User: How does a small binder grip a helical surface where greasy side chains lie among charged ones? It has to cover the hydrocarbon while leaving each charge a partner or access to water. The target is a thioesterase from Actinomycetes.

Target sequence: MSQRAPDRPVVRHLSPDQVVGFWSTDIHPWSYDFDYLGHLTAAIYPKAFEQGRIRYLAQRWGTRQPAYVVASHTMQYATEIREEVSPLRVLIRPTGLGRSSVRLEELLVDRNSRVCNFSNVTLVAWDPQARGPRELSPAERGPLELDMEILHGLDLPSAGPRKNHTEADREAVMDTHARPRQEPELP

Starting minibinder: MRRIAKQELLRFEIRDPNGEPAILFIKIILFINSRTGDRELLILSAVVYPDGRSKRAREKIRL

This is the structural model for those sequences.
Amino acid sequence: MSQRAPDRPVVRHLSPDQVVGFWSTDIHPWSYDFDYLGHLTAAIYPKAFEQGRIRYLAQRWGTRQPAYVVASHTMQYATEIREEVSPLRVLIRPTGLGRSSVRLEELLVDRNSRVCNFSNVTLVAWDPQARGPRELSPAERGPLELDMEILHGLDLPSAGPRKNHTEADREAVMDTHARPRQEPELP
Amino acid sequence: MRRIAKQELLRFEIRDPNGEPAILFIKIILFINSRTGDRELLILSAVVYPDGRSKRAREKIRL
């Protein structure tokens, strides 16, 4: 039996600097959300992420009900959540935009900033009346693009395997005042 | 080494000088040098029009 020394999921606590790299919101589970072992039940994780996602987009898009559907969602469970570590926090950052799609990285952390769950999700902008996909508007794209512009130089945990972001030394590239060429686009 | 101490994104519905509606987004990032405590603001802004045009600006301010 192959035993790569049972990979305890790496228990990772985020530093304040890492937390600030995300948008965040508090989530308060109910006592009914915990099972007889005192662990948050598996069904609550997607609901917590959904709540955070709605709040994030509501704020960025200036609406109370952002219209989207979930096209794909993956989660990795890093550690169990017990009631005494509430409140939880959902941390969100966008990682990509398509014509109609938004990709997000989402983390669920406990009150001590311990990462309990990693999520990658792809959302598709939705037209509720036509009941089908729609393009993102410029007003929807703009704020997410600004959120993505500061990903360079931050050491943020990833929600599972990601494409190699060959960042090559972004800061050397990023922090040139008004350099007309090349890469230090963000400032 | 500098670190991000705070960030915020603000959204304003505006009209430009020609009366065209647009949305102004302002993202403010406060950096702090961990050793010296020196502070720097990075301000990113975008004015976005319904047709997809945008005007962007970037400014750094030492505090």

Advisor: Every structure and outcome here reflects a computed view of the interface, not a laboratory measurement.

On the binder's first strand, Ile4 rests against target Val20 and Leu154, Gln7 hydrogen-bonds to the backbone of target Val20 and Gly21, and Leu9 meets target Arg60, Pro143 and Leu146. Phe25, on the second strand, covers target Ala139 and Pro143. Binder Arg3, Lys27 and Arg56 form salt bridges with target acids.

User: Does changing Lys27 to Ile and Ile29 to His reduce binding to the target?

Advisor: Yes, it sharply reduces predicted binding. On the second strand, Lys27 pairs with target Asp147 and leans on Leu146, despite the like charge of target Arg60 nearby, while Ile29 has no steady partner. The mutant cannot be placed reliably. Losing the salt bridge may matter, but either mutation could be responsible.

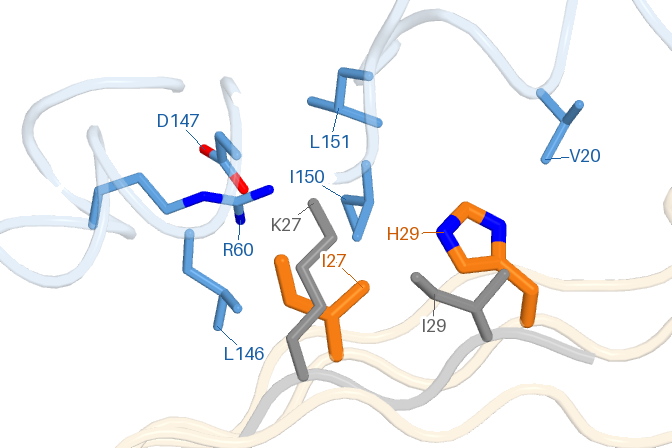
Lys27 to Ile and Ile29 to His, with old side chains gray, new ones orange, and target residues including Arg60, Leu146 and Asp147 blue. Here and below, any dashes link polar atoms that lie close in one sampled model; the discussion ignores those that don't recur across predictions.

User: If Asp51 were changed to Leu, would you call the result a stronger or weaker binder?

Advisor: Much weaker, by prediction. Asp51 sits in a binder loop without lasting target contact, yet replacing it with a hydrophobic residue leaves no convincing bound arrangement. The contacts do not explain this.

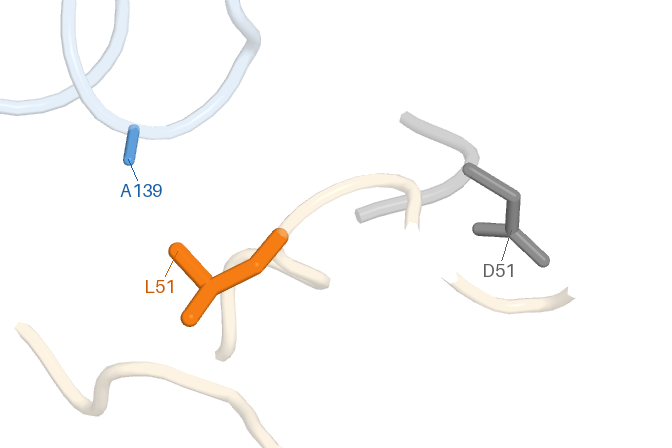
Asp51 to Leu, shown with target Ala139.

User: Is the mutant with Arg2 to Pro and Arg35 to Ala a stronger binder?

Advisor: No, it is predicted to bind about as well. Neither position, one in the first strand and one in a loop, engages the target before or after. The binder shifts, with Ala5 and Phe31 meeting target Val20 as Ile4 leaves it. The starting sequence remains the best design so far.

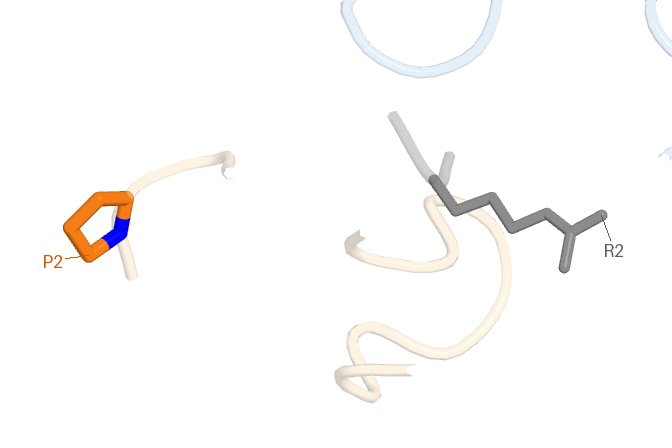
Arg2 to Pro, with no target residue near enough to draw.

User: Say whether Arg3 to Asn with Ile29 to Tyr hurts or helps binding.

Advisor: Neither, as modelled, so the pair is not kept. Position 3 gives up its salt bridge to target Asp17 and touches Val20 instead, while Tyr29 reaches target Val20 and Leu151 in a shifted pose. The new packing may offset the lost charge pair.

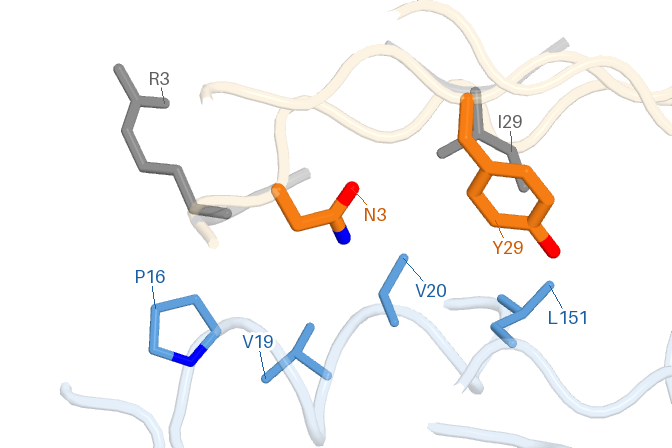
Arg3 to Asn and Ile29 to Tyr, with target Pro16, Val19, Val20 and Leu151.

User: Does binding survive Lys27 to Glu and Val48 to Gly intact?

Advisor: No, it is expected to weaken greatly, and no dependable pose emerges. Glutamate puts a negative charge where lysine pairs with target Asp147. Glycine removes the third-strand side chain that touches target Pro138, and it generally suits strands poorly. Both are plausible causes.

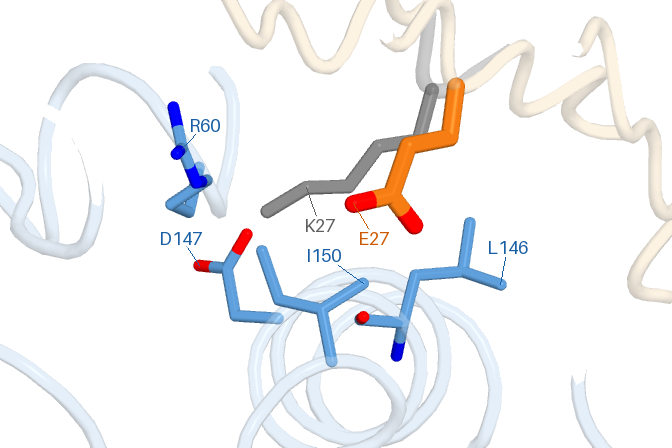
Lys27 to Glu, with target Arg60, Leu146, Asp147 and Ile150.

User: Does Ala5 to Val reduce binding?

Advisor: No, predicted binding holds. Either side chain only grazes target Val20 from the first strand, so the extra methyl groups seem to find little to cover. The starting design stays in place.

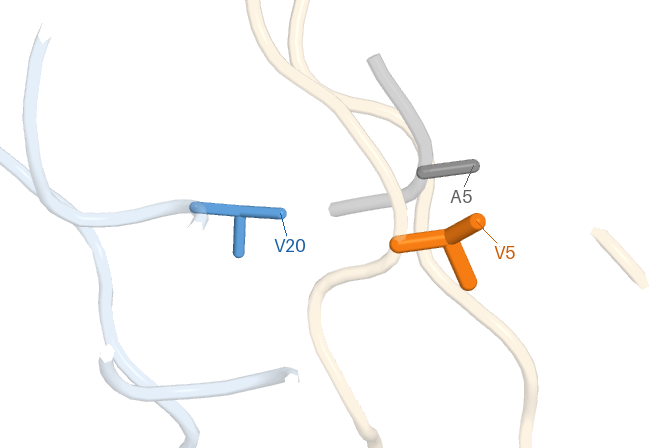
Ala5 to Val beside target Val20.

User: With Ala5 to Leu and Arg58 to Val, would you call the binder stronger or weaker?

Advisor: Weaker, in the prediction. Leu5 still only brushes target Val20, and position 58, on the fourth strand, loses its faint contact with target Glu149. The binder moves, gaining contact with target Ile150 but separating its Leu9 from target Leu146 and its Arg11 from target Gly62. That trade may be unfavorable, though neither mutation can be singled out.

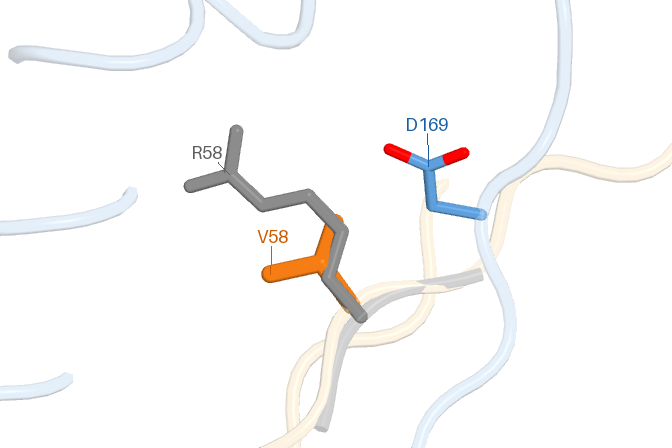
Arg58 to Val, shown with target Asp169.

User: Is the mutant with Ile29 to Phe and Arg58 to Leu a stronger binder?

Advisor: No, it is computed to be far weaker, with no trustworthy placement on the target. The original residues make so little contact that the size of the drop is unexplained. Both mutants lacking Arg58 fare worse, which hints that its charge is useful near target Glu149, but each carries a second mutation.

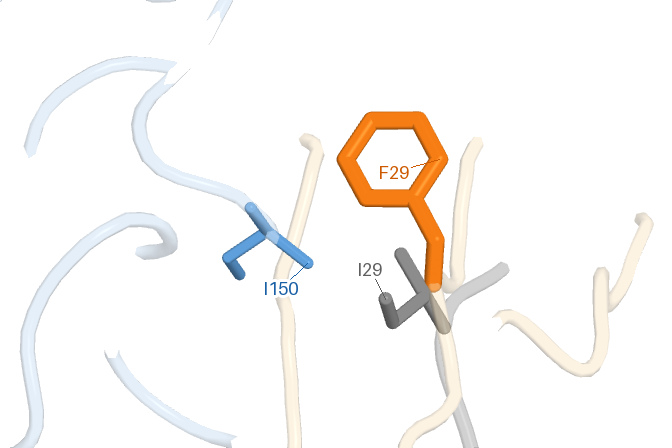
Ile29 to Phe, shown with target Ile150.

User: Say whether Ile4 to Leu with Ala5 to Val hurts or helps.

Advisor: It helps predicted binding, and this mutant becomes the best design so far. Leu4 keeps the contacts with target Val20 and Leu154 and adds Asp17, while Val5 still only skims target Val20. Because Ala5 to Val alone makes little difference, Leu4 is the likelier source. Leucine branches farther from the backbone than isoleucine, which may fit this patch better.

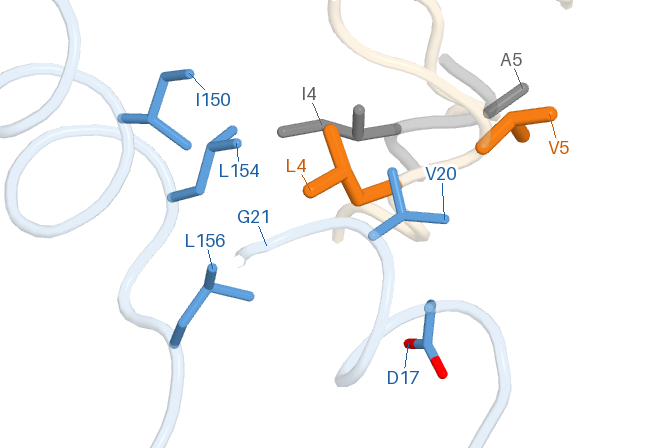
Ile4 to Leu and Ala5 to Val, with target residues including Asp17, Val20 and Leu154.

User: Does that design's binding survive Leu4 to Asn and Leu9 to Glu intact?

Advisor: No, modelled binding weakens severely, and the binder has no reliable pose. Leu4 covers target Val20 and Leu154, and Leu9 lies against target Arg60, Pro143 and Leu146. Polar side chains are costly to strip of water, which probably outweighs any attraction between Glu9 and target Arg60. The share due to each mutation is unknown.

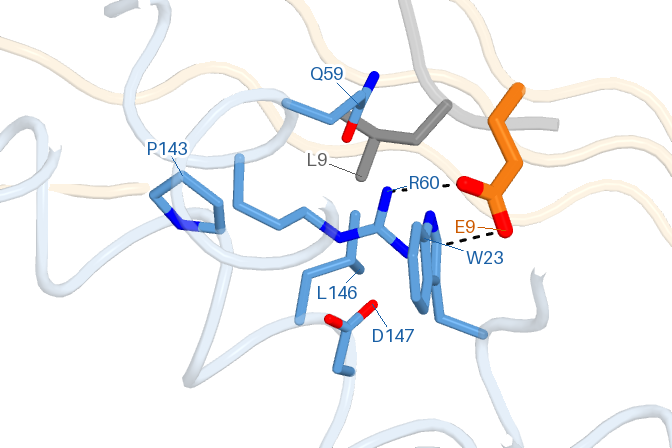
Leu9 to Glu, with target residues including Arg60, Pro143 and Leu146.

User: Does Ser54 to Glu reduce binding?

Advisor: No, it increases predicted binding, and Glu54 joins Leu4 and Val5 in the best design so far. Ser54, on the fourth strand, has no steady partner. Glutamate lands near the like charge of target Glu145, and binder Arg56 loses its salt bridge to target Glu149. Both look unfavorable, so the contacts do not account for the gain.

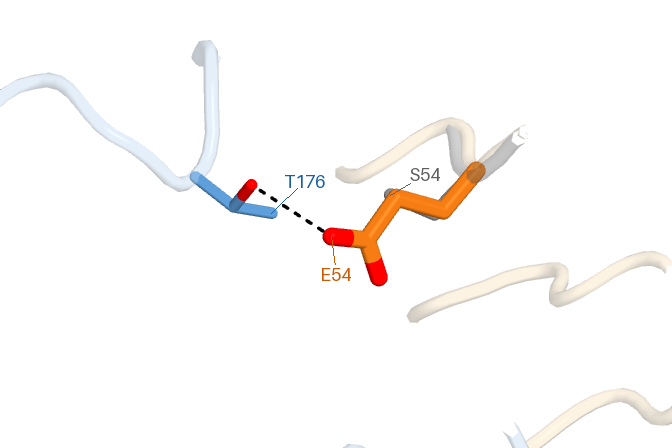
Ser54 to Glu, shown with target Thr176.

User: If Arg3 to Phe and Leu4 to Ser were made, would the binder be stronger or weaker?

Advisor: Weaker, as computed. Position 3 leaves target Asp17, and its new ring finds a patch including target Leu14, Val19 and Leu91. Ser4, however, holds none of leucine's contacts, and as the binder shifts, its Leu9 comes off target Pro143. The new patch apparently does not repay the loss of the old grip.

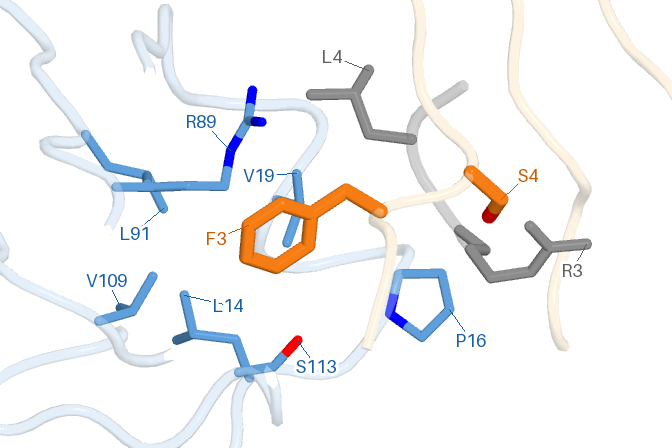
Arg3 to Phe and Leu4 to Ser, with target residues including Leu14, Val19, Leu91 and Val109.

User: Is the Glu59 to Arg mutant a stronger binder?

Advisor: No, it is expected to bind about as well, and Glu59 stays. Neither residue makes lasting target contact from this fourth-strand position, which is probably why reversing the charge matters little.

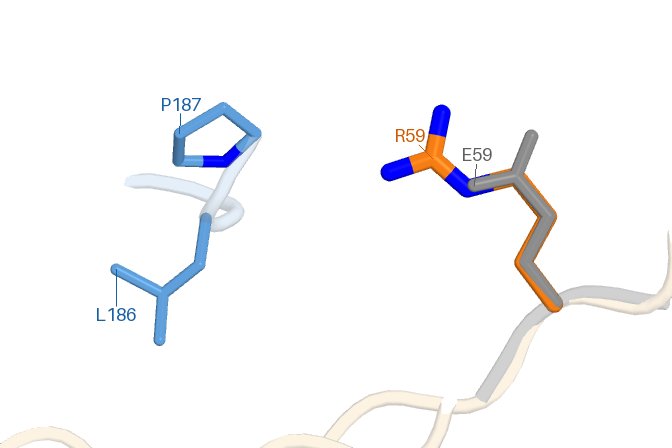
Glu59 to Arg, shown with target Leu186 and Pro187.

User: Say whether Gln7 to Trp with Phe25 to Leu hurts or helps.

Advisor: It hurts predicted binding. In a shifted pose, Trp7 keeps the hydrogen bond to target Val20 and reaches Trp23 and Arg60, but loses the bond to target Gly21. Glutamine's amide can donate two hydrogen bonds, whereas tryptophan's ring donates one. Leu25 retains target Pro143 and Leu146 while swapping Ala139 for Gly142. The cost could come from the lost bond, the lost phenyl ring or both.

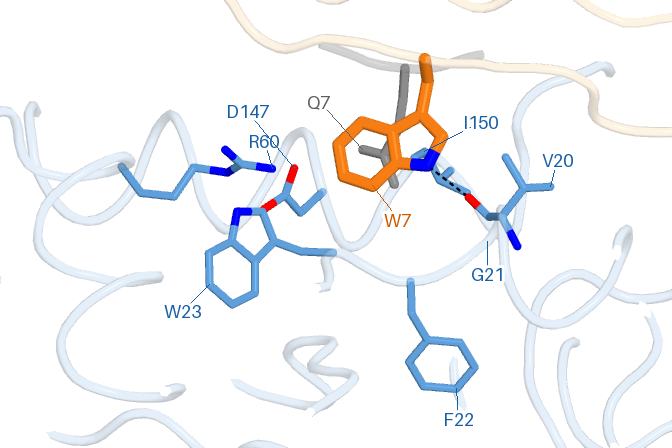
Gln7 to Trp, with target residues including Val20, Gly21, Trp23 and Arg60.

User: Does binding survive Ile29 to Leu and Ala46 to Leu intact?

Advisor: Yes, and it is predicted to improve, so both mutations carry forward. In the best design so far, Ile29 already touches target Ile150, and leucine does the same. On the third strand, Ala46 scarcely reaches target Leu146, whereas Leu46 settles against both Gly142 and Leu146. The pose adjusts, bringing binder Val48 onto target Ala139. A glycine leaves a hollow in a helix surface, and Leu46 plausibly fills it, although no mutant isolates that effect.

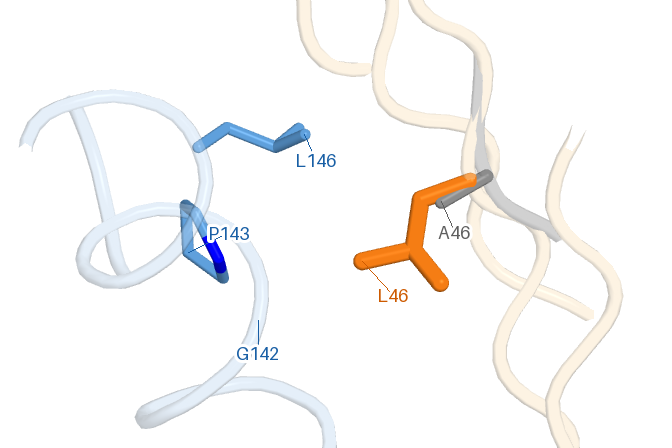
Ala46 to Leu, with target Gly142, Pro143 and Leu146.

User: Does changing Phe25 to Arg and Lys55 to Asn reduce binding?

Advisor: Yes, it greatly reduces computed binding, and the pair is dropped. Phe25 covers target Ala139 and Pro143, while Lys55, on the fourth strand, has no steady partner. The mutant finds no credible pose. Putting a charge over that nonpolar patch is the likelier cause, though Asn55 may contribute.

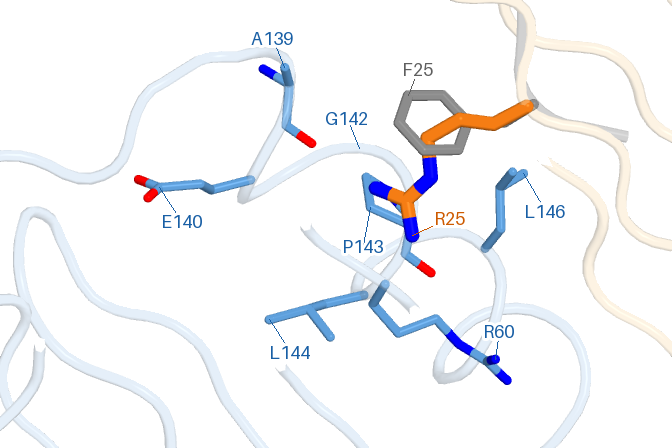
Phe25 to Arg, with target residues including Ala139, Pro143 and Leu146.

User: Which design comes out best overall?

Advisor: The one carrying Ile4 to Leu, Ala5 to Val, Ile29 to Leu, Ala46 to Leu and Ser54 to Glu. It is predicted to bind far better than the start, with a confidently modelled interface.

Final sequence: MRRLVKQELLRFEIRDPNGEPAILFIKILLFINSRTGDRELLILSLVVYPDGREKRAREKIRL

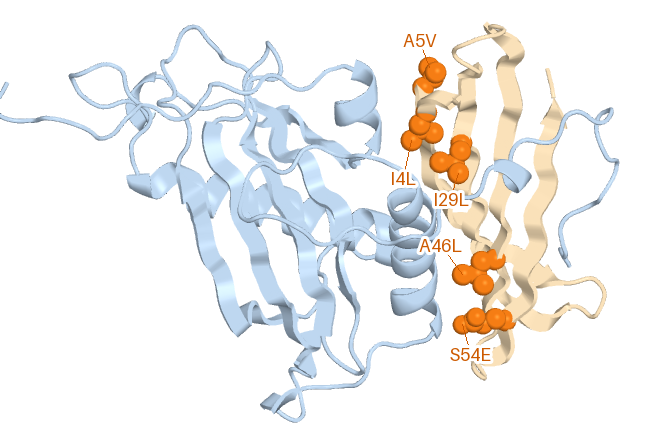
The final complex, with the target pale blue, the binder pale orange and side chains that differ from the start as orange spheres.

User: What does this target want from a binder?

Advisor: The predictions favor hydrophobic cover along the target helix from Pro138 to Ile150, supplied by binder Leu9, Phe25, Leu29, Leu44, Leu46 and Val48. They also favor leucine at position 4, against target Val20 and Leu154, and a hydrogen-bond donor like Gln7 for the backbone of target Val20 and Gly21. Positive side chains complete the interface, with binder Lys27 paired to target Asp147 and binder Arg56 to target Glu145. Binder Asp51 and Glu54 are favored too, for unclear reasons.

They argue against polar replacements at binder positions 4, 9 and 25, removing the positive charge at 27 or 58, glycine at 48 and tryptophan at 7. These warnings all come from paired mutations, so each is tentative.